Shaping a small helical binder against lumazine synthase

A surface that mixes greasy side chains, exposed backbone and charges of both signs poses an awkward chemical problem: a binder has to cover the nonpolar parts while compensating any polar group it strips of water. This site on bacterial 6,7-dimethyl-8-ribityllumazine synthase, an enzyme of riboflavin biosynthesis, is such a surface. The structures and binding effects below are computed, so treat them as plausible guesses rather than measurements.

Target sequence: MARPVHPVAIVVSRYNESITSAMLAGAVGAYTERGGDPATLSIVEAPGAYELIALASAAAERHRAVVCLGCVIRGETPHDEHIARAVAHGLGEITVKTGVPVAFGVLTTLNAVQAEARAAGDKGNKGAEAMHAALDAADAVGTLRHGPMPVRHTIHLPVPDKAGGHTTLRGARS

Starting binder, 75 residues: MSIKEKIEMTIRFLELVLKVLKIMLRWKERELKNAEKKENPEEIKKIIKPIIEIRKEIIKTIKKLIKELEELEKQ

This is the structural model for those sequences.
Amino acid sequence: MARPVHPVAIVVSRYNESITSAMLAGAVGAYTERGGDPATLSIVEAPGAYELIALASAAAERHRAVVCLGCVIRGETPHDEHIARAVAHGLGEITVKTGVPVAFGVLTTLNAVQAEARAAGDKGNKGAEAMHAALDAADAVGTLRHGPMPVRHTIHLPVPDKAGGHTTLRGARS
Amino acid sequence: MSIKEKIEMTIRFLELVLKVLKIMLRWKERELKNAEKKENPEEIKKIIKPIIEIRKEIIKTIKKLIKELEELEKQ
């Protein structure tokens, strides 16, 4: 018997907090923009990026998707690159073992300026992107597992139209 | 949507905003504590302390608004 689960959990690292707080705001904004129920959004703090692994594993047990937010800037600790790789592998393993999408919203950059640009600057907001990806993935997983045999979804085809832009094409319905 | 349903949705939204603000307040307070380790801690504190006070005031205002909305919902 399946128990009710919540739509999404955000697990956010407080390491490099000025950057991850901007990503958190973006992720929450994306969730509400997508019509998410504010009462069902879980937000859990982690001390640093490495701890995202354990907290994401626990969150996957009761959520349809997990959004992990973190920032690793090269050179802040002696093991920065090692930590970033370990987190990426750990979150991927959780997704494979549980079937619950874990969106990788962890910035790994050479310096703070690059991180700031991707958290809330002219490169967008990585937290918002991760939330959109998590919700899309959860919907797709649900459709693949439980949806009707005729596909009723709009087909998205990445087709270049201006310098590599993307165009969505509508699919047939039955 | 009924007036009661609109009030409930507003309370839920404000509770989410409050949750996020409390996280950011704790993080800024930690940053203030860590400012003692910096070369010019008093200059850094001058920037951080007003942010903390503003966030505390916003949190207080939102808590009061939620309470008022909850009382209105009971009527």

The binder meets the site with its first helix. Binder R12 and L16 lie by the loop around target P38, binder K19, I23 and R26 follow the stretch from target L41 to E45, and binder W27, R30 and E31 face the region of target R14 and E17. Every swap is in the binder. Each mutant is compared with the parent, meaning the best design so far, and replaces it only if it comes out ahead.

What does L16V do? Predicted affinity is lower. Binder L16 nestles among target V28, P38 and L41, whereas the valine mutant cannot be placed reliably. Valine is shorter and less comfortable in a helix, so it may fill this nonpolar patch poorly.

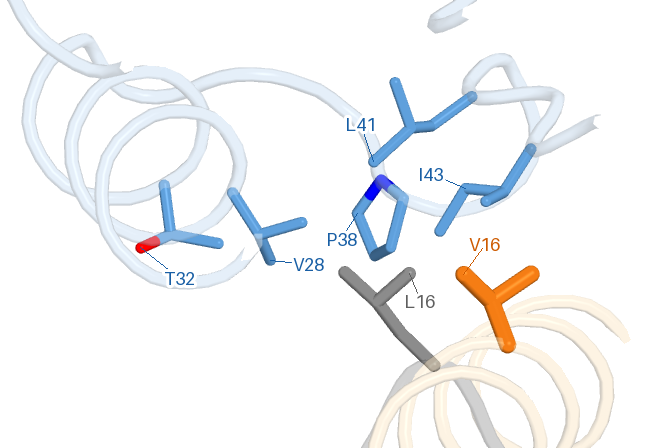
L16V beside target V28, T32, P38, L41 and I43, with the old side chain gray, the new one orange and target residues blue. Here and below, any dashes link polar atoms that lie close in one sampled model; the text follows the consensus of the predictions, so the two can differ.

How does R30K fare? Predicted affinity is essentially unchanged, and the parent stays. Binder R30 rests against target R14 despite their shared positive charge. Lysine gives up that packing but remains a positive neighbor, so the electrostatics are probably much the same.

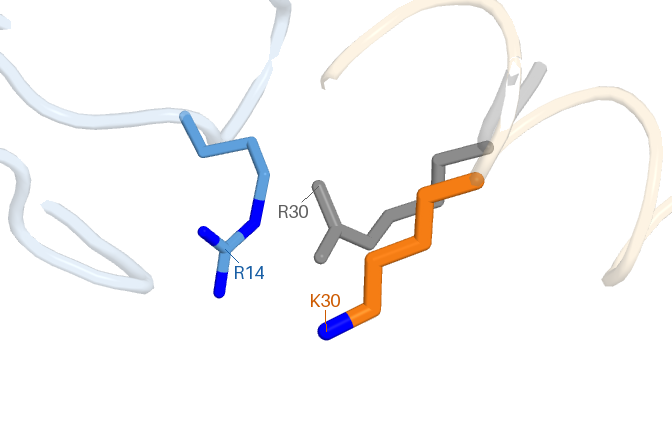
R30K beside target R14.

What happens with R12F+R30W? This mutant is expected to be a much weaker binder. In the parent, R12 forms a salt bridge with target D37 and touches target P38, while R30 lies against target R14. With both replaced by aromatics, no dependable binding arrangement emerges. Losing the bridge is a plausible cause, but neither swap is tested alone.

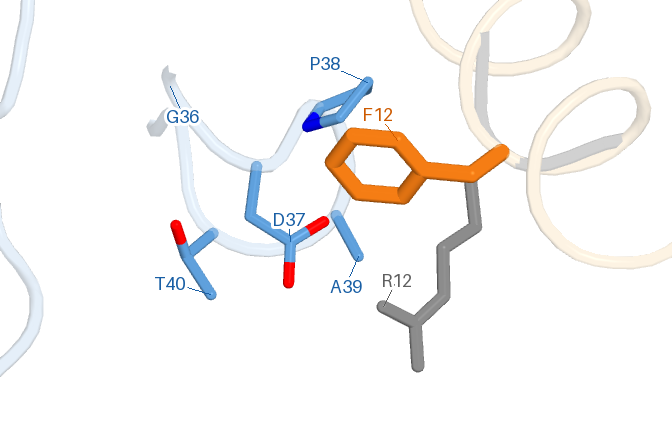
R12F, with the mutant laid onto the parent's pose, near target G36, D37, P38, A39 and T40.

And R26Y+K28E? The modelled interface deteriorates sharply, leaving the binder's position uncertain. Tyrosine cannot reproduce the salt bridge from binder R26 to target E45. Binder K28 only grazes target E17, but glutamate there would bring like charges together. Either change could be unwelcome beside these acidic residues.

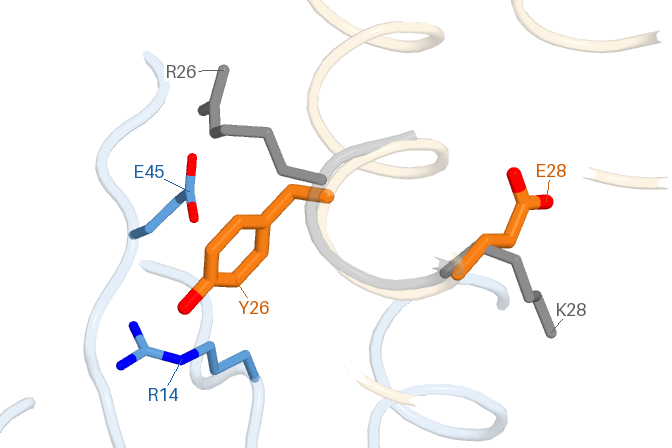
R26Y+K28E, overlaid on the parent's pose, with target R14 and E45.

What comes of V20P? Predicted affinity falls a long way. Binder V20 makes only glancing contact with target L24, V28 and I43, yet the mutant has no trustworthy placement. Proline lacks the backbone NH that a helix uses for hydrogen bonding, so it probably distorts the helix carrying the interface.

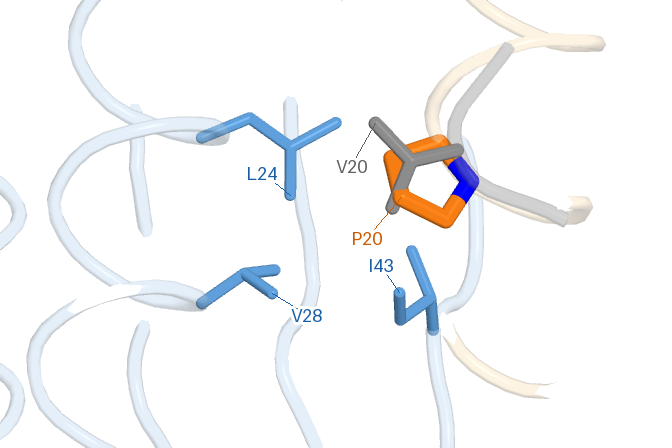
V20P, superimposed on the parent's pose, near target L24, V28 and I43.

Does R30E make a difference? The modelled interface is about as good as before, so the swap is not kept. Glutamate replaces the like-charge pairing with target R14 by a salt bridge. That looks attractive, but the cost of taking water from charged groups may cancel the gain.

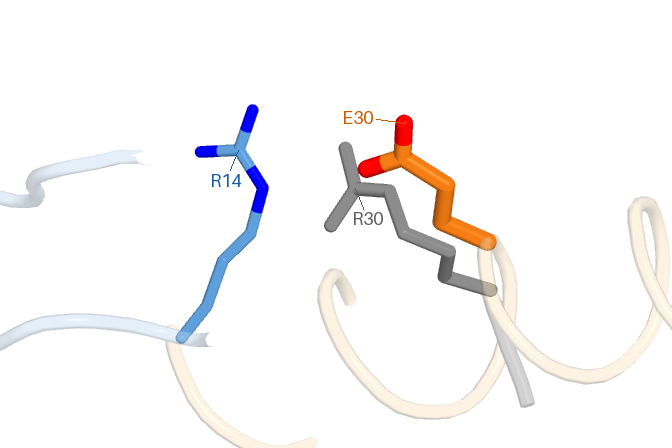
R30E next to target R14.

What about E31D? Predicted affinity holds roughly level, and the parent is retained. The shorter aspartate still puts a negative charge near target E17, presumably leaving the repulsion in place. Binder W27 also loses its contact with target S13, at no evident cost.

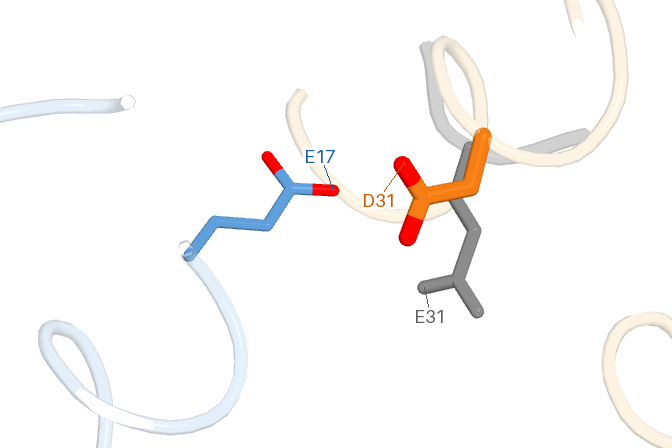
E31D beside target E17.

How does F13Y compare? The modelled interface improves, and this mutant becomes the parent. Binder F13 only brushes target P38, whereas tyrosine settles against target T32. The swap adds just a hydroxyl, but no hydrogen bond appears for it, so better seating of the ring is the likelier explanation.

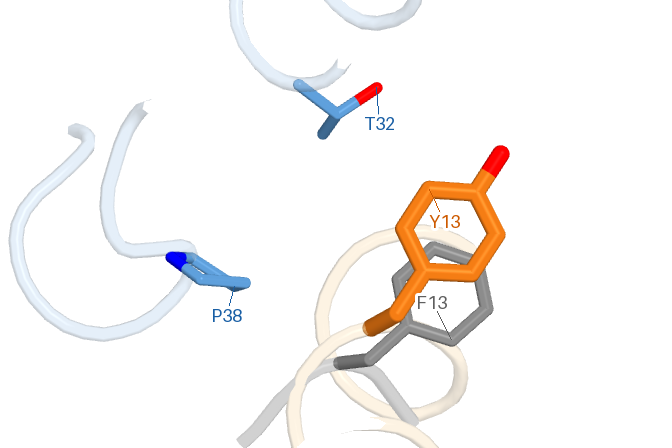
F13Y with target T32 and P38.

What follows from M9T+V20F? A much weaker binder is expected, and its placement is unreliable. In this parent, M9 touches target P38 and V20 fits against target L24 and V28. Phenylalanine may be too bulky for that space, and threonine may fall short of the target proline; their effects cannot be separated.

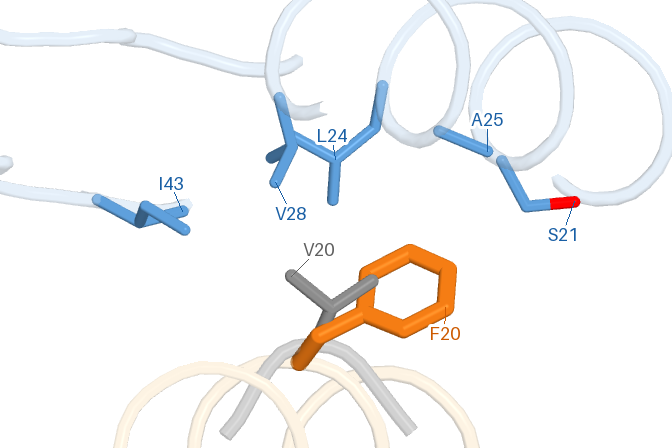
V20F among target S21, L24, A25, V28 and I43.

Where does K19R lead? Predicted affinity is higher, and the swap is carried forward. Arginine keeps the hydrogen bond that lysine makes to the backbone of target L41, though contact with target I43 goes, as does that of binder W27 with target S13. The contacts alone do not explain the gain; arginine's broad, flat tip may offer better bonding geometry.

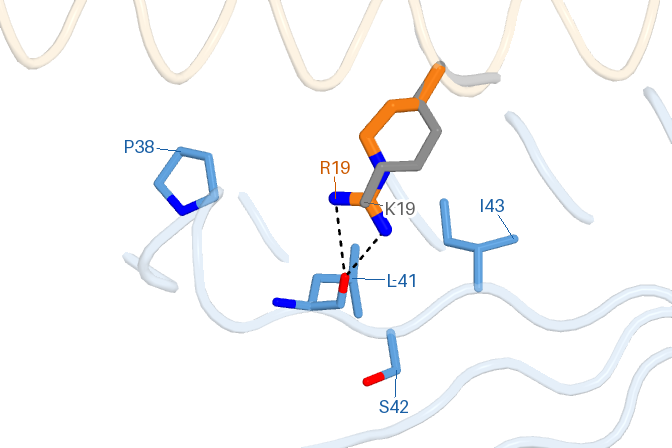
K19R near target P38, L41, S42 and I43.

What is the effect of R19L+K28P? Predicted affinity is far lower, with no convincing bound arrangement. Leucine cannot supply the hydrogen bond from binder R19 to the backbone of target L41. Binder K28 scarcely meets target E17, but proline there could disrupt the helix next to binder W27. Either swap might account for the loss.

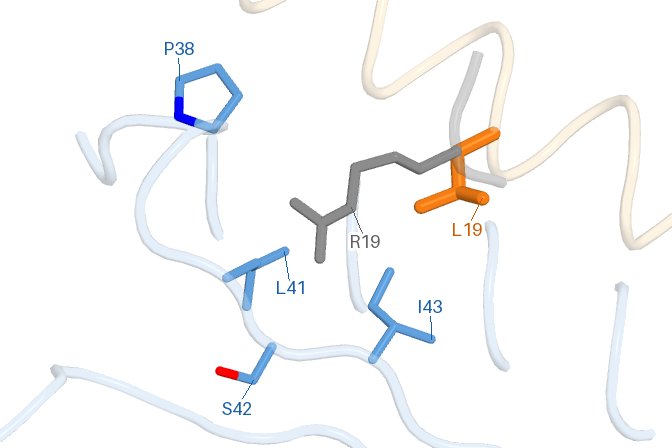
R19L near target P38, L41, S42 and I43.

How does M9W+E42K turn out? It is expected to be a stronger binder, and both swaps enter the parent. Tryptophan covers target P38, as methionine does in the parent, while binder R12 gains contact with target A39 and binder W27 regains target S13. Position 42, on the binder's second helix, has no lasting target contact before or after. Aromatic rings often sit well on proline, but an indirect contribution from K42 cannot be excluded.

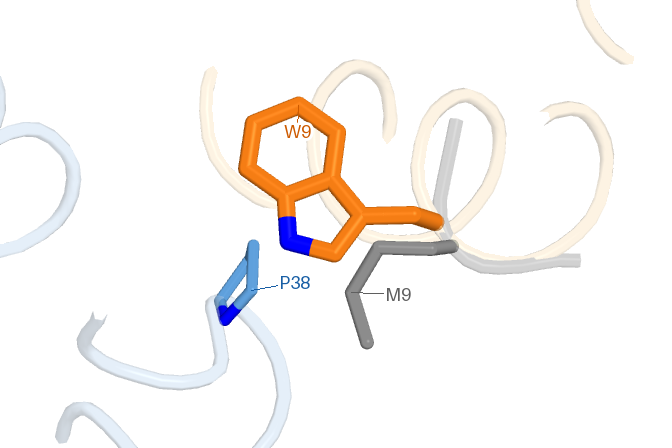
M9W beside target P38.

What does W9S+W27R bring? The modelled interface deteriorates. Serine lets go of target P38. Binder W27 spreads over target V12, S13, R14, E17, S21 and E45, also hydrogen bonding to the last. Arginine instead forms a salt bridge with target E45 and hydrogen bonds to target T20, S21 and the backbone of S13 and E17. Neighboring contacts shift too, with binder I23 leaving target I43. The new polar bonds may not repay the lost packing, though the blame could lie with either swap.

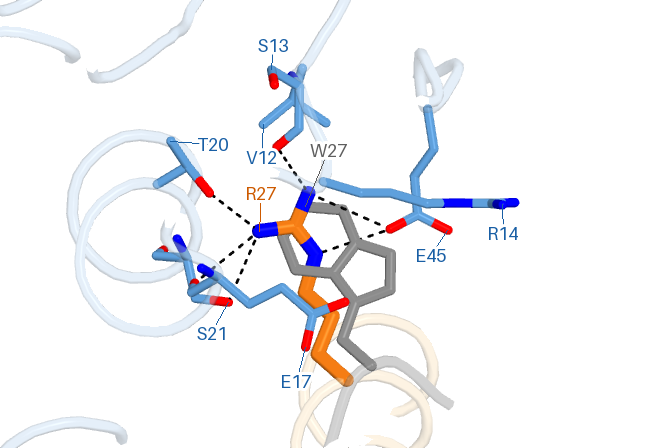
W27R among target V12, S13, R14, E17, T20, S21 and E45.

And L16A? Predicted affinity drops steeply. Alanine hardly reaches target V28 and P38 and loses target L41, while binder I23 and W27 slip from target I43 and S13, respectively. Fresh contacts from binder W9 to target G35, G36 and D37 do not make up for this. Together with L16V, the result suggests that this patch needs leucine's reach.

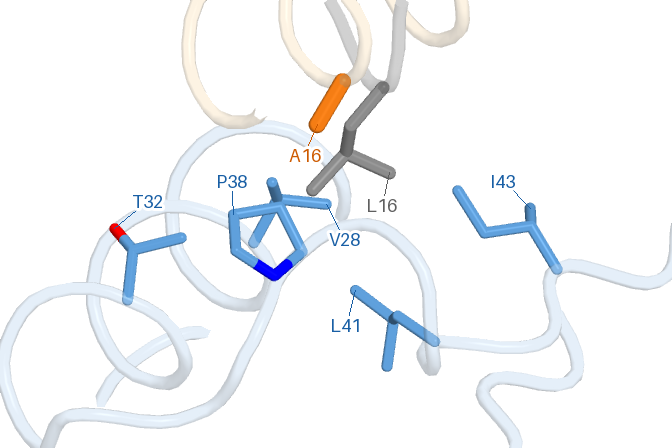
L16A with target V28, T32, P38, L41 and I43.

How does R19M perform? It is expected to be a weaker binder. In the current parent, R19 hydrogen bonds to the backbone of both target P38 and L41. Methionine trades those bonds for nonpolar contact with target I43, which suggests that a hydrogen bond donor is worth more here than packing alone.

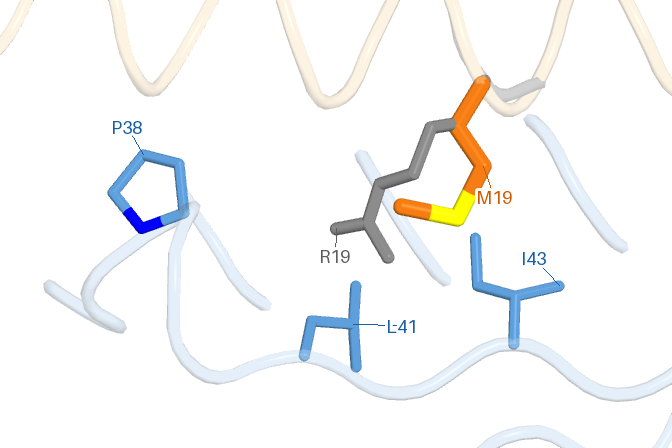
R19M beside target P38, L41 and I43.

What results from M24F+E31R? Predicted affinity rises, making this the new parent. Phenylalanine keeps methionine's contact with target S21 and extends to target L24. Arginine replaces a like charge near target E17 with a salt bridge and close packing. Binder K28 now bridges to target E17 too, and binder W9 reaches target T32. Both wider nonpolar coverage and matched charge could help, but neither swap is isolated.

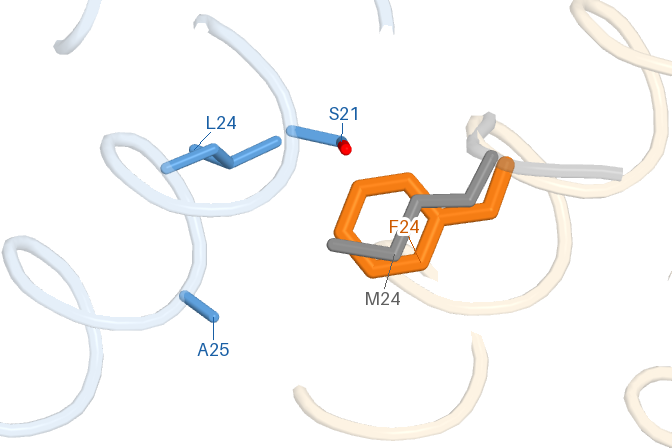
M24F near target S21, L24 and A25.

What does I23L+K28H change? The modelled interface deteriorates badly. Binder I23 spans target I43 and E45, whereas leucine retains only E45. Histidine, usually uncharged, loses the salt bridge from binder K28 to target E17. Binder V20 and R31 also lose packing against target L24 and E17, respectively, although binder R12 gains some against target D37.

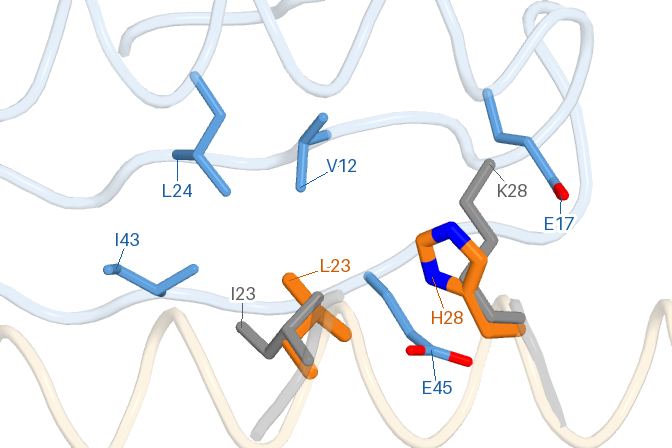
I23L+K28H with target V12, E17, L24, I43 and E45.

What about I23L alone? Predicted affinity is far lower, so this swap does not need K28H to cause a large loss. Leucine again misses target I43, while binder V20 parts from target L24 and binder W9 from target T32. Leucine and isoleucine are the same size but branch at different carbons, so shape seems to matter here, perhaps setting how the whole helix sits.

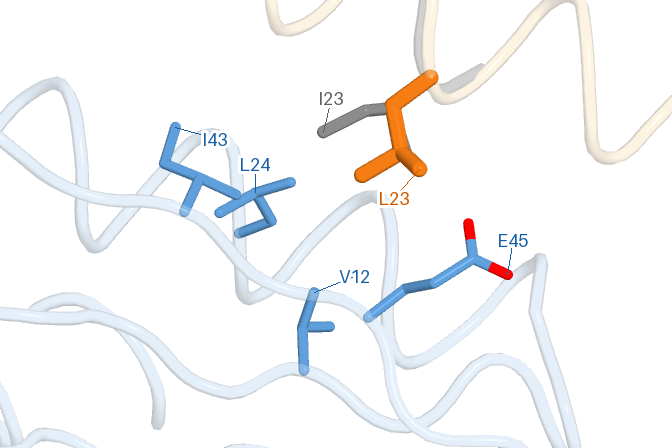
I23L with target V12, L24, I43 and E45.

The best design overall carries M9W+F13Y+K19R+M24F+E31R+E42K. It is expected to be a much stronger binder than the starting design, and its interface is predicted with confidence.

Final sequence: MSIKEKIEWTIRYLELVLRVLKIFLRWKERRLKNAEKKENPKEIKKIIKPIIEIRKEIIKTIKKLIKELEELEKQ

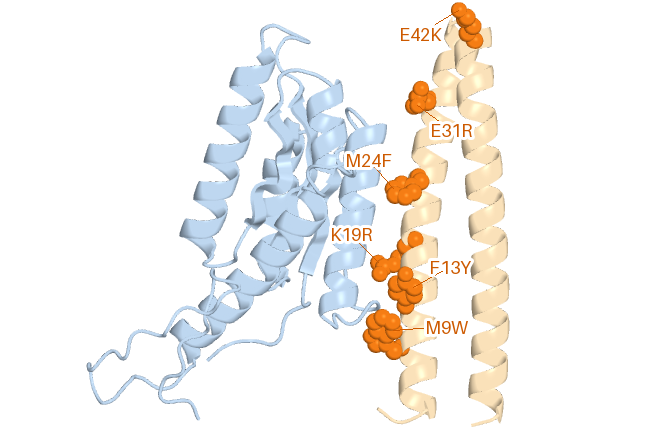
The whole final complex, with the target pale blue, the binder pale orange and side chains that differ from the start as orange spheres.

For this target, the predictions favor an unbroken helix with closely fitted nonpolar side chains. The clearest cases are binder L16 against target V28, P38 and L41, and binder I23 against target I43. They also favor tyrosine at binder position 13, beside target T32, and arginine at 19, donating hydrogen bonds to the target backbone.

With support only from paired swaps, they favor a compact V20 and broad aromatics at binder positions 9, 24 and 27, covering target P38, target L24 and the area between target R14 and E45, respectively. The same caveat applies to positive charges facing the target's acids: binder R12 at D37, R26 at E45, and K28 and R31 at E17. Binder position 30 accepts either charge. The changes to avoid, on these predictions, are proline in the binding helix, a smaller residue at 16, leucine at 23 and a nonpolar residue at 19, and probably also extra bulk at 20 or removal of those salt bridges.